# Editing a minibinder against a PPOX class oxidoreductase

A tryptophan on a strand stands out at this site, near a helical stretch rich in phenylalanine and leucine. The target is a PPOX class F420-dependent oxidoreductase from an Anaerolineae bacterium, possibly a single domain of it. All structures and binding outcomes here are predicted, and none has been measured.

Target sequence: MHTNSALQQFVNQKYLNLETYRRNGNGVRTPVWFVERDGKLYVRTGANSGKAKRIRNFPQVQVAPCKAQGEVIGQWMKGTARRVDKPVADTINRLFSQKYGLQKTFFDVLGRLQKFETATYEIILEEAPGESGQSKAE

Starting binder: NEEEEAIDELIELSENIAPEVPELGLSPEQQEEFKQLISQAREAYADGKPTEEIRELFRKIFEILSDVIS

The two are predicted to dock like this:
């Protein structure tokens, strides 16, 4: 049983591309910062952002490692996003600070000046089906 | 006050990040705009401009970053 192979492609990665879905099923892809903890991925977004609204309406998402401009450099993985409560968000926030340093500090103070409210989401990846198990007739 | 403290902190932090433009999702044009706005904010701060003017410059910076970082 190999439960964490999907997470290997996120090791030593700076960004992931997050695909969230509109009501009509159309995906919206955005590169974001992320951290990993205990087999889960975490992302932060504005509490009233389009991403937050889409996740609230439909919590299924897809993620892949990407370059800063969004170019995907791995395989898309399905996951479920759930907003975490404040104690967990505060713990995860410290991991974001460790990973992203002064850029993260700058954005936090900037957000404070703008009275920007953030939400933190845990993303639990589905066990990736083998490529052969999903590659039906193209 | 809290607004002035945040602006003081942003100016201090901008000295450490000014040569390092956030790379995440910004076009070359947005990266240049970010640099120009940071420079304008630092100049306004050094010149003693009103807090409202400096806050407006940081609001524009936030708009560039908010769709990408948040």
């Amino acid at each position: 049983m190999h439960t964490n192979s999907a997470l290997q492609q996120f090791v030593n990665q700076k960004y992931l591309n997050l695909e969230t879905y509109r009501r009509n099923g159309n995906g919206v892809r955005t590169p974001v910062w992320f951290v990993e903890r205990d087999g889960k991925l975490y992302v932060r977004t504005g509490a009233n952002s389009g991403k937050a609204k889409r996740i609230r309406n439909f919590p299924q998402v897809q993620v892949a490692p990407c370059k800063a401009q969004g170019e995907v450099i791995g395989q898309w993985m399905k996951g479920t996003a759930r907003r975490v409560d404040k104690p967990v968000a505060d713990t995860i926030n410290r991991l974001f600070s460790q990973k992203y340093g002064l850029q993260k500090t700058f954005f936090d103070v900037l957000g404070r000046l703008q009275k920007f409210e953030t939400a933190t989401y845990e993303i639990i990846l589905e066990e990736a089906p083998g490529e052969s198990g999903q590659s039906k007739a193209e | 006050n809290e607004e002035e403290e945040a602006i003081d902190e942003l100016i201090e932090l901008s000295e450490n990040i000014a040569p390092e433009v956030p790379e995440l999702g910004l076009s070359p044009e947005q990266q240049e705009e970010f640099k120009q706005l940071i420079s304008q904010a630092r100049e306004a701060y050094a010149d003693g401009k009103p807090t409202e003017e400096i806050r407006e410059l940081f609001r524009k910076i936030f708009e560039i970053l908010s769709d990408v970082i948040s």

The binder has 70 residues in three helices. Helices 1 and 3 lie against the target's helical stretch from Leu102 to Gln114, while the loop after helix 1 and the binder's C-terminus reach toward the target's Trp33. Each trial edits the working design, the best so far, and is compared with it.

## Trial 1: L26M, V68A

The binder's loop residue Leu26 hydrogen-bonds through its backbone to target Gln69, and Val68 in helix 3 grazes target Pro31 and Val32. Predicted binding is essentially unchanged, and neither edit is kept. Met26 retains the bond, which needs no particular side chain, while Ala68 makes no lasting contact.

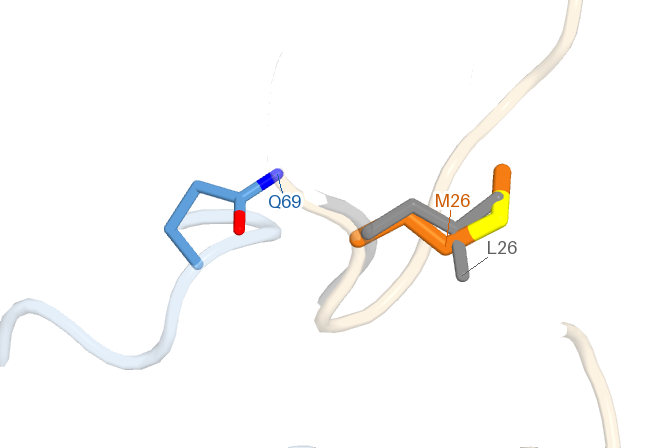
L26M beside target Gln69, with the old side chain gray, the new one orange and the target blue. Throughout, dashed lines are the polar contacts of just the one model drawn; the description keeps to bonds found in a majority of the models.

## Trial 2: E9A, S70F

Glu9 in helix 1 rests on target Val109 and forms a salt bridge with Arg112. The terminal Ser70 makes a backbone hydrogen bond to target Lys51. This pair leaves predicted binding about level and is set aside.

Ala9 loses the salt bridge, while Phe70 packs against target Phe107, Leu110 and Phe116 and bonds to Thr45 instead of Lys51. Gain and loss may cancel, or both may be small.

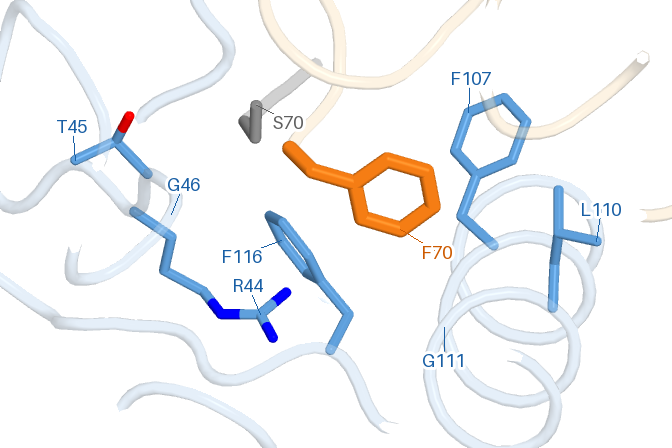
S70F with target Thr45, Phe107, Leu110 and Phe116.

## Trial 3: E3D, E20Q, S70A

In helix 1, Glu3 leans on target Leu113 and Glu20 hydrogen-bonds to Gln103. Ser70 has its backbone bond to target Lys51. The combination is predicted to improve binding and becomes the working design.

Asp3 adds a salt bridge to target Lys115, and Gln20 keeps its bond while also packing on Leu102. Ala70 touches target Phe107 and bonds through its backbone to both Thr45 and Lys51. Any of these could contribute, and they may outweigh the contacts that the binder's loop gives up near Trp33.

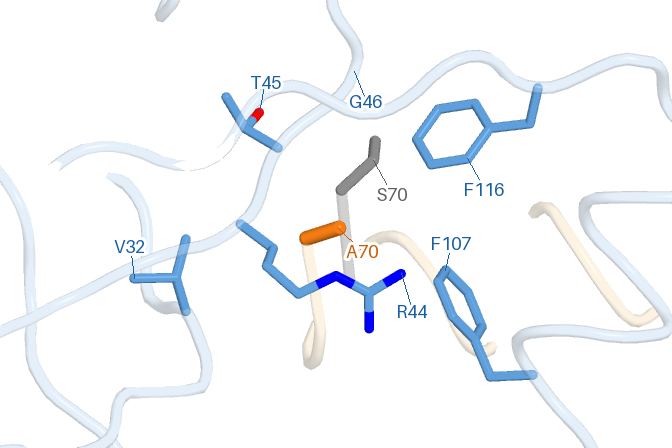
S70A with target Arg44, Thr45, Phe107 and Phe116.

## Trial 4: L10E, F58Y, R59I

Leu10 in helix 1 sits on target Phe106, Val109 and Leu110. In helix 3, Phe58 covers target Leu110 and Leu113, and Arg59 lies against Gln114. These edits are predicted to impair binding severely and are dropped.

The variant cannot be placed reliably, so its contacts are unknown. Burying a carboxylate among hydrophobic side chains is costly, which makes Glu10 a suspect, though the other edits may share the blame.

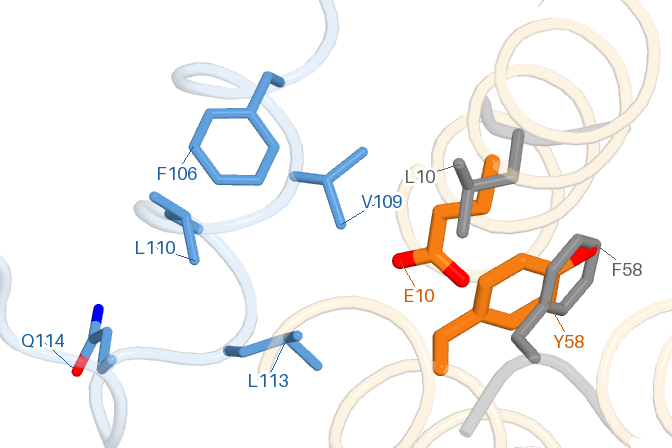
L10E and F58Y with target Phe106, Val109, Leu110 and Leu113.

## Trial 5: A6R, L13Y

Both positions are in helix 1, where Ala6 touches target Leu113 and Leu13 meets Thr105 and Phe106. Predicted binding falls sharply, and the working design stands. No trustworthy pose emerges. Both replacements are larger and more polar, so they may not fit between closely packed helices.

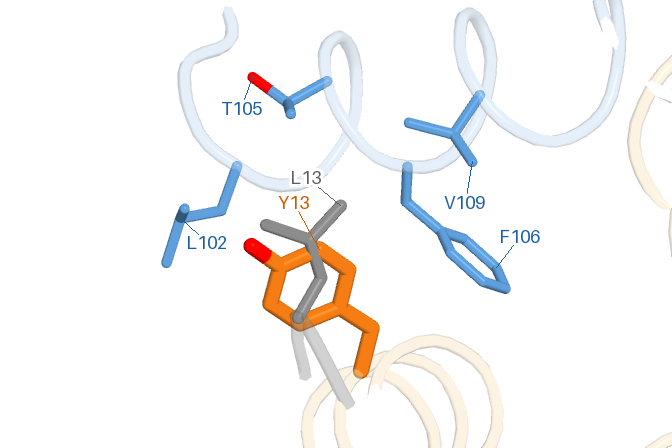
L13Y with target Leu102, Thr105, Phe106 and Val109.

## Trial 6: Q20F, L65W

Gln20 contacts target Leu102 and hydrogen-bonds to Gln103, while Leu65 in helix 3 packs against target Phe106 and Phe107. The pair is predicted to impair binding and is not kept.

Trp65 extends to target Trp33 and Gln103, but Phe20 cannot make the side-chain hydrogen bond, and Ala70 loses its bond to target Thr45. The extra aromatic surface apparently does not repay these polar losses.

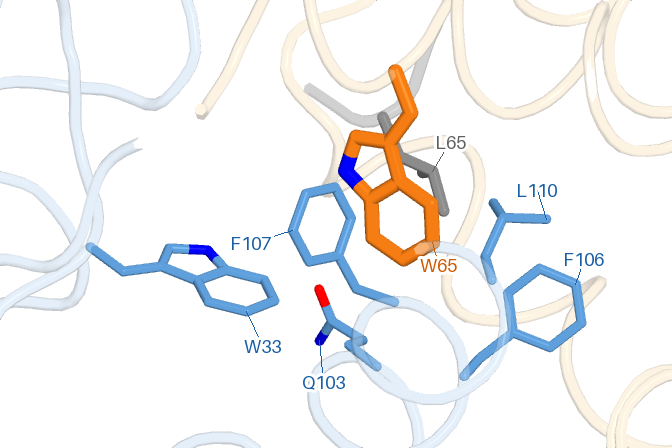
L65W with target Trp33, Gln103, Phe106 and Phe107.

## Trial 7: N16E, L24M

Asn16 in helix 1 only brushes target Leu102. Leu24 in the loop packs on target Gln103 and makes a backbone bond to Tyr15. Binding is predicted to improve, and both edits enter the working design.

Glu16 remains peripheral, and Met24 keeps the Gln103 contact without the Tyr15 bond. The contacts do not explain the gain.

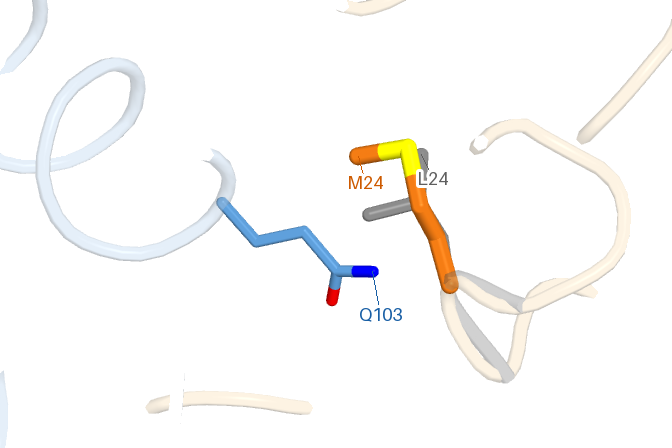
L24M beside target Gln103.

## Trial 8: M24Q, R59T, F62I

Met24 rests on target Gln103 and Arg59 on Gln114. Phe62 in helix 3 nestles among target Phe107, Leu110, Gly111, Gln114 and Phe116. The edits are predicted to impair binding greatly and are discarded.

Gln24 moves over to hydrogen-bond with target Trp33 and the Pro31 backbone, and Thr59 bonds to Gln114. However, Ile62 reaches only target Leu110 and Gln114, and Gln20 loses its partners. The new hydrogen bonds may be poor compensation for these losses, including the aromatic packing.

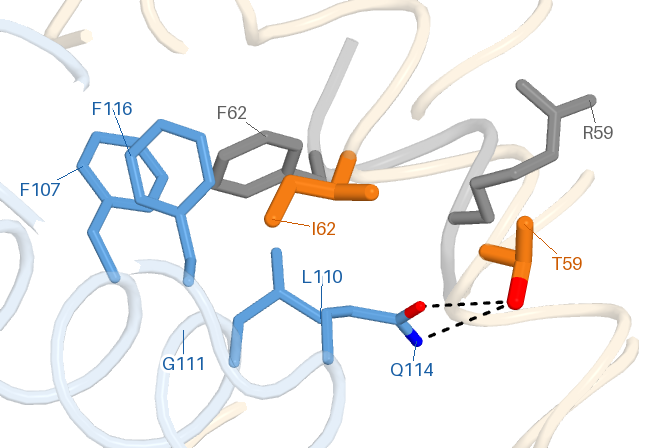
F62I and R59T with target Phe107, Leu110, Gln114 and Phe116.

## Trial 9: L10A, D67K

Leu10 lies on target Phe106, Val109 and Leu110, whereas Asp67 in helix 3 scarcely reaches target Pro31. The prediction is for improved binding, so both edits are carried forward.

Ala10 only skims leucine's former partners, and Lys67 stays marginal. Elsewhere, Leu13 gains target Val109, Ile17 gains Gln103, and Arg55 makes a backbone bond to Gln114. A small nonpolar residue at position 10 may let the helices settle closer, although the charge reversal at 67 could also matter.

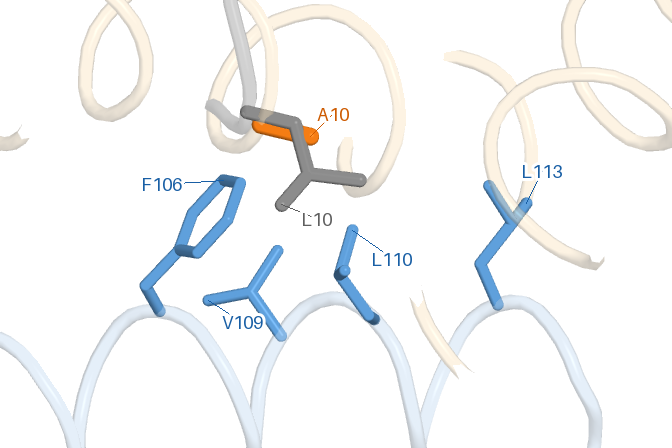
L10A with target Phe106, Val109, Leu110 and Leu113.

## Trial 10: L13D, F62Y

Leu13 now spans target Thr105, Phe106 and Val109, and Phe62 occupies its pocket between target Phe107 and Phe116. A large loss of binding is predicted, and the pair is dropped.

Asp13 retains only target Phe106, and Tyr62 loses Gly111 and Gln114. Both edits bring polar groups to a largely hydrophobic surface, where shedding water is probably costly.

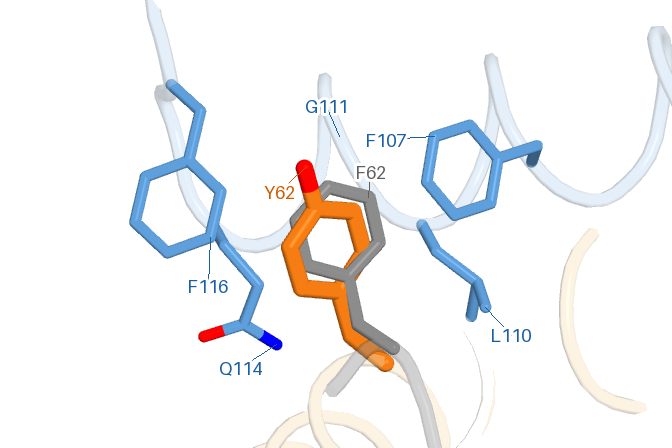
F62Y with target Phe107, Leu110, Gly111, Gln114 and Phe116.

## Trial 11: G25A, R55E

The loop's Gly25 makes a backbone bond to target Gln69. Arg55 in helix 3 packs on target Leu113 and hydrogen-bonds with its backbone and with Gln114, despite the like charge of nearby Lys115. The changes are predicted to impair binding heavily, so neither stays.

Glu55 removes the charge repulsion but loses the hydrogen bonds, as a carboxylate cannot donate to a backbone carbonyl. Ala25 adds packing on target Tyr15 and Ala68, yet Glu23 and Gln30 lose their bonds to target Lys14 and Gln69. The loop may need glycine's flexibility.

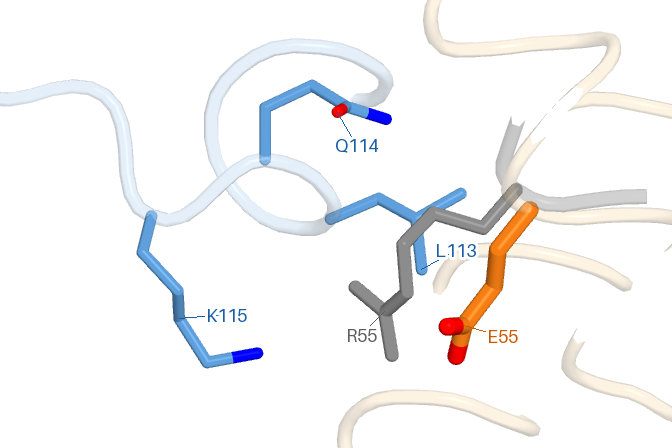
R55E with target Leu113, Gln114 and Lys115.

## Trial 12: A10W, L13Y, A70Y

Ala10 skims the target helix, beside Leu13 on target Thr105, Phe106 and Val109. Ala70 touches target Phe107 and bonds to Thr45 and Lys51. Predicted binding drops steeply, and the working design is retained.

Tyr70 gains broad packing and a hydrogen bond to target Arg44. Trp10 meets target Val109 and Leu113, and Tyr13 shifts toward Leu102, but Asp3 and Ala6 lose their hold. The bulky rings probably lever the start of helix 1 away.

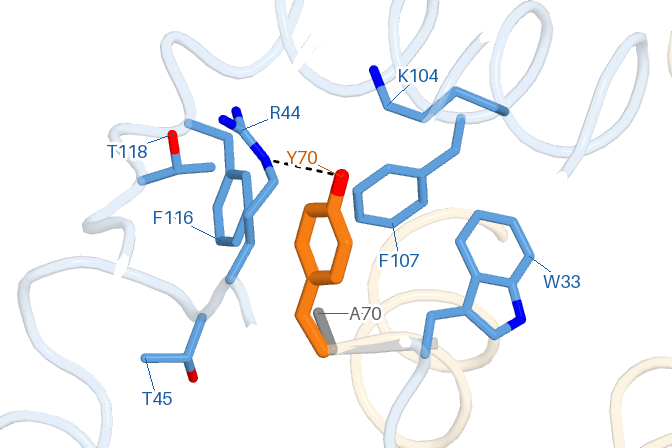
A70Y with target Arg44, Thr45, Phe107, Phe116 and Thr118.

## Trial 13: A10D, Q20M

Ala10 faces target Phe106, Val109 and Leu110, and Gln20 sits on target Leu102 while bonding to Gln103. The pair is predicted to impair binding drastically and is rejected.

The model finds no dependable pose. As in trial 4, an acid at position 10 would face hydrophobic side chains, and methionine cannot replace glutamine's hydrogen bond. Either could be responsible.

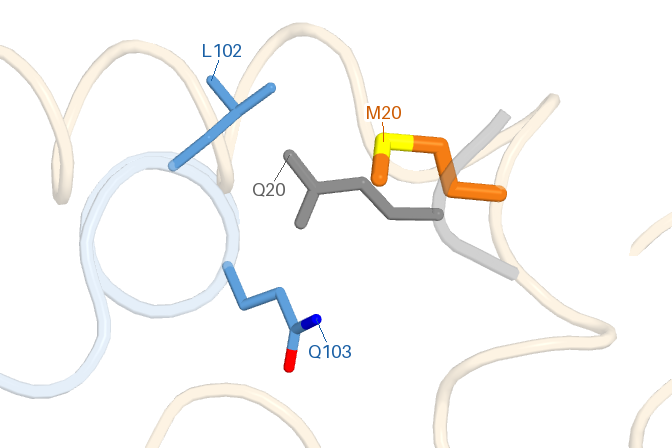
Q20M near target Leu102 and Gln103, with the variant laid onto the earlier design's pose.

## Trial 14: F62Y, I69K

Phe62 fills its pocket, while Ile69 at the end of helix 3 packs on target Trp33 and Phe107 and pairs backbone to backbone with Trp33. Binding is predicted to weaken, and the edits are left behind.

Tyr62 again loses target Gln114. Lys69 still touches target Trp33 but gives up the backbone bond and Phe107, suggesting that a branched hydrophobic side chain better secures this end.

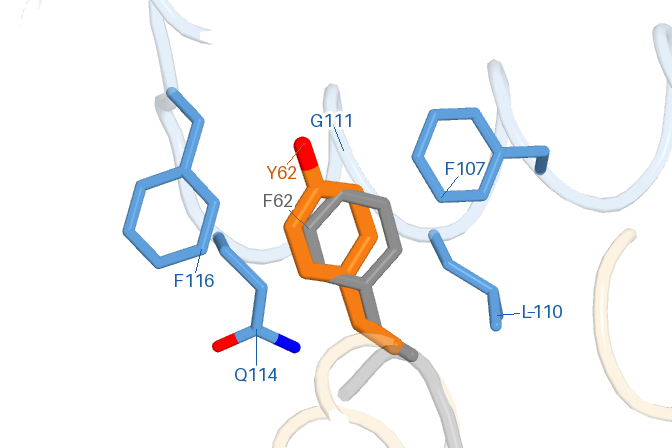
F62Y with target Phe107, Leu110, Gln114 and Phe116.

## Trial 15: F58L, V68I

Phe58 covers target Leu110 and Leu113, and Val68 lightly touches the target around Pro31 and Ala68. Predicted binding hardly moves, so the working design stays.

Leu58 keeps both leucine contacts, and Ile68 settles on target Ala68. Position 58 seems to need hydrophobic bulk more than an aromatic ring.

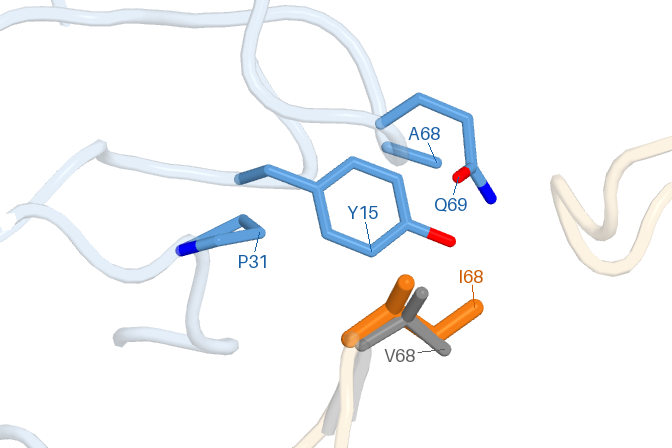
V68I with target Tyr15, Pro31, Ala68 and Gln69.

## Trial 16: I17E, I69A

Ile17 in helix 1 packs against target Leu102, Gln103 and Phe106, and Ile69 holds target Trp33 and Phe107. These edits are predicted to impair binding markedly and are not adopted.

The binder shifts, leaving Glu17 just grazing target Pro31, Ala69 without stable contact, and Gln20 separated from its partners. Removing both hydrophobic anchors probably frees this end of the bundle to slide.

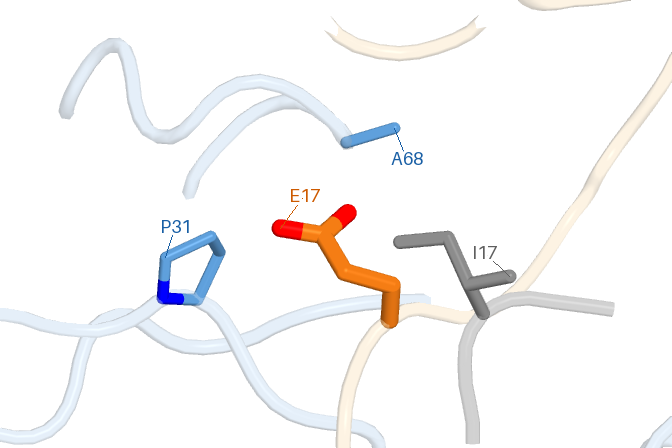
I17E with target Pro31 and Ala68, the old binder laid onto the new pose.

## The resulting design

The best design comes from trial 9 and carries E3D, L10A, N16E, E20Q, L24M, D67K and S70A. It is predicted to bind far better than the starting binder, with a confidently modelled interface.

Final binder: NEDEEAIDEAIELSEEIAPQVPEMGLSPEQQEEFKQLISQAREAYADGKPTEEIRELFRKIFEILSKVIA

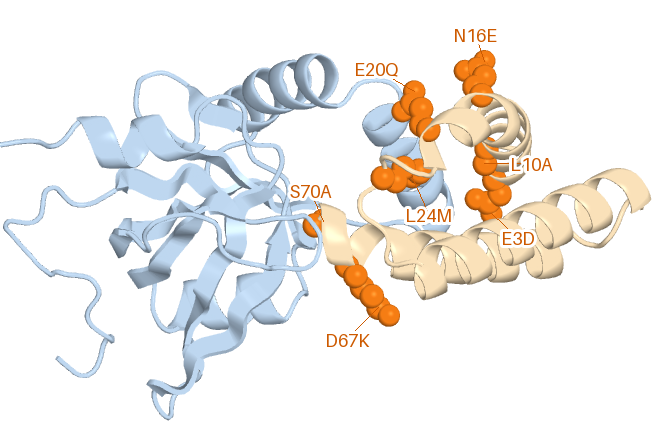
The final complex, with the target pale blue, the binder pale orange and side chains that differ from the start as orange spheres.

## What this target wants

Because edits came in groups, preferences at single positions are inferences. The predictions favor a closely fitted hydrophobic face over target Phe106, Phe107, Val109, Leu110 and Leu113. In helix 1, that means small residues at 6 and 10 and aliphatic ones at 13 and 17. In helix 3, it means phenylalanine or leucine at 58, phenylalanine at 62, leucine at 65 and isoleucine at 69, beside target Trp33.

Around this face, they favor Asp3 near target Lys115, Gln20 bonded to target Gln103, and Arg55 bonded to the backbone of target Leu113. The binder's loop fares best with Met24 and Gly25, and its terminal Ala70 bonds to target Thr45 and Lys51. Positions 26 and 68 appear tolerant.

The predictions disfavor acids at 10, 13 and 17, large side chains at 6 and 10, tyrosine at 13 or 62, and added bulk that costs existing hydrogen bonds or displaces neighboring contacts.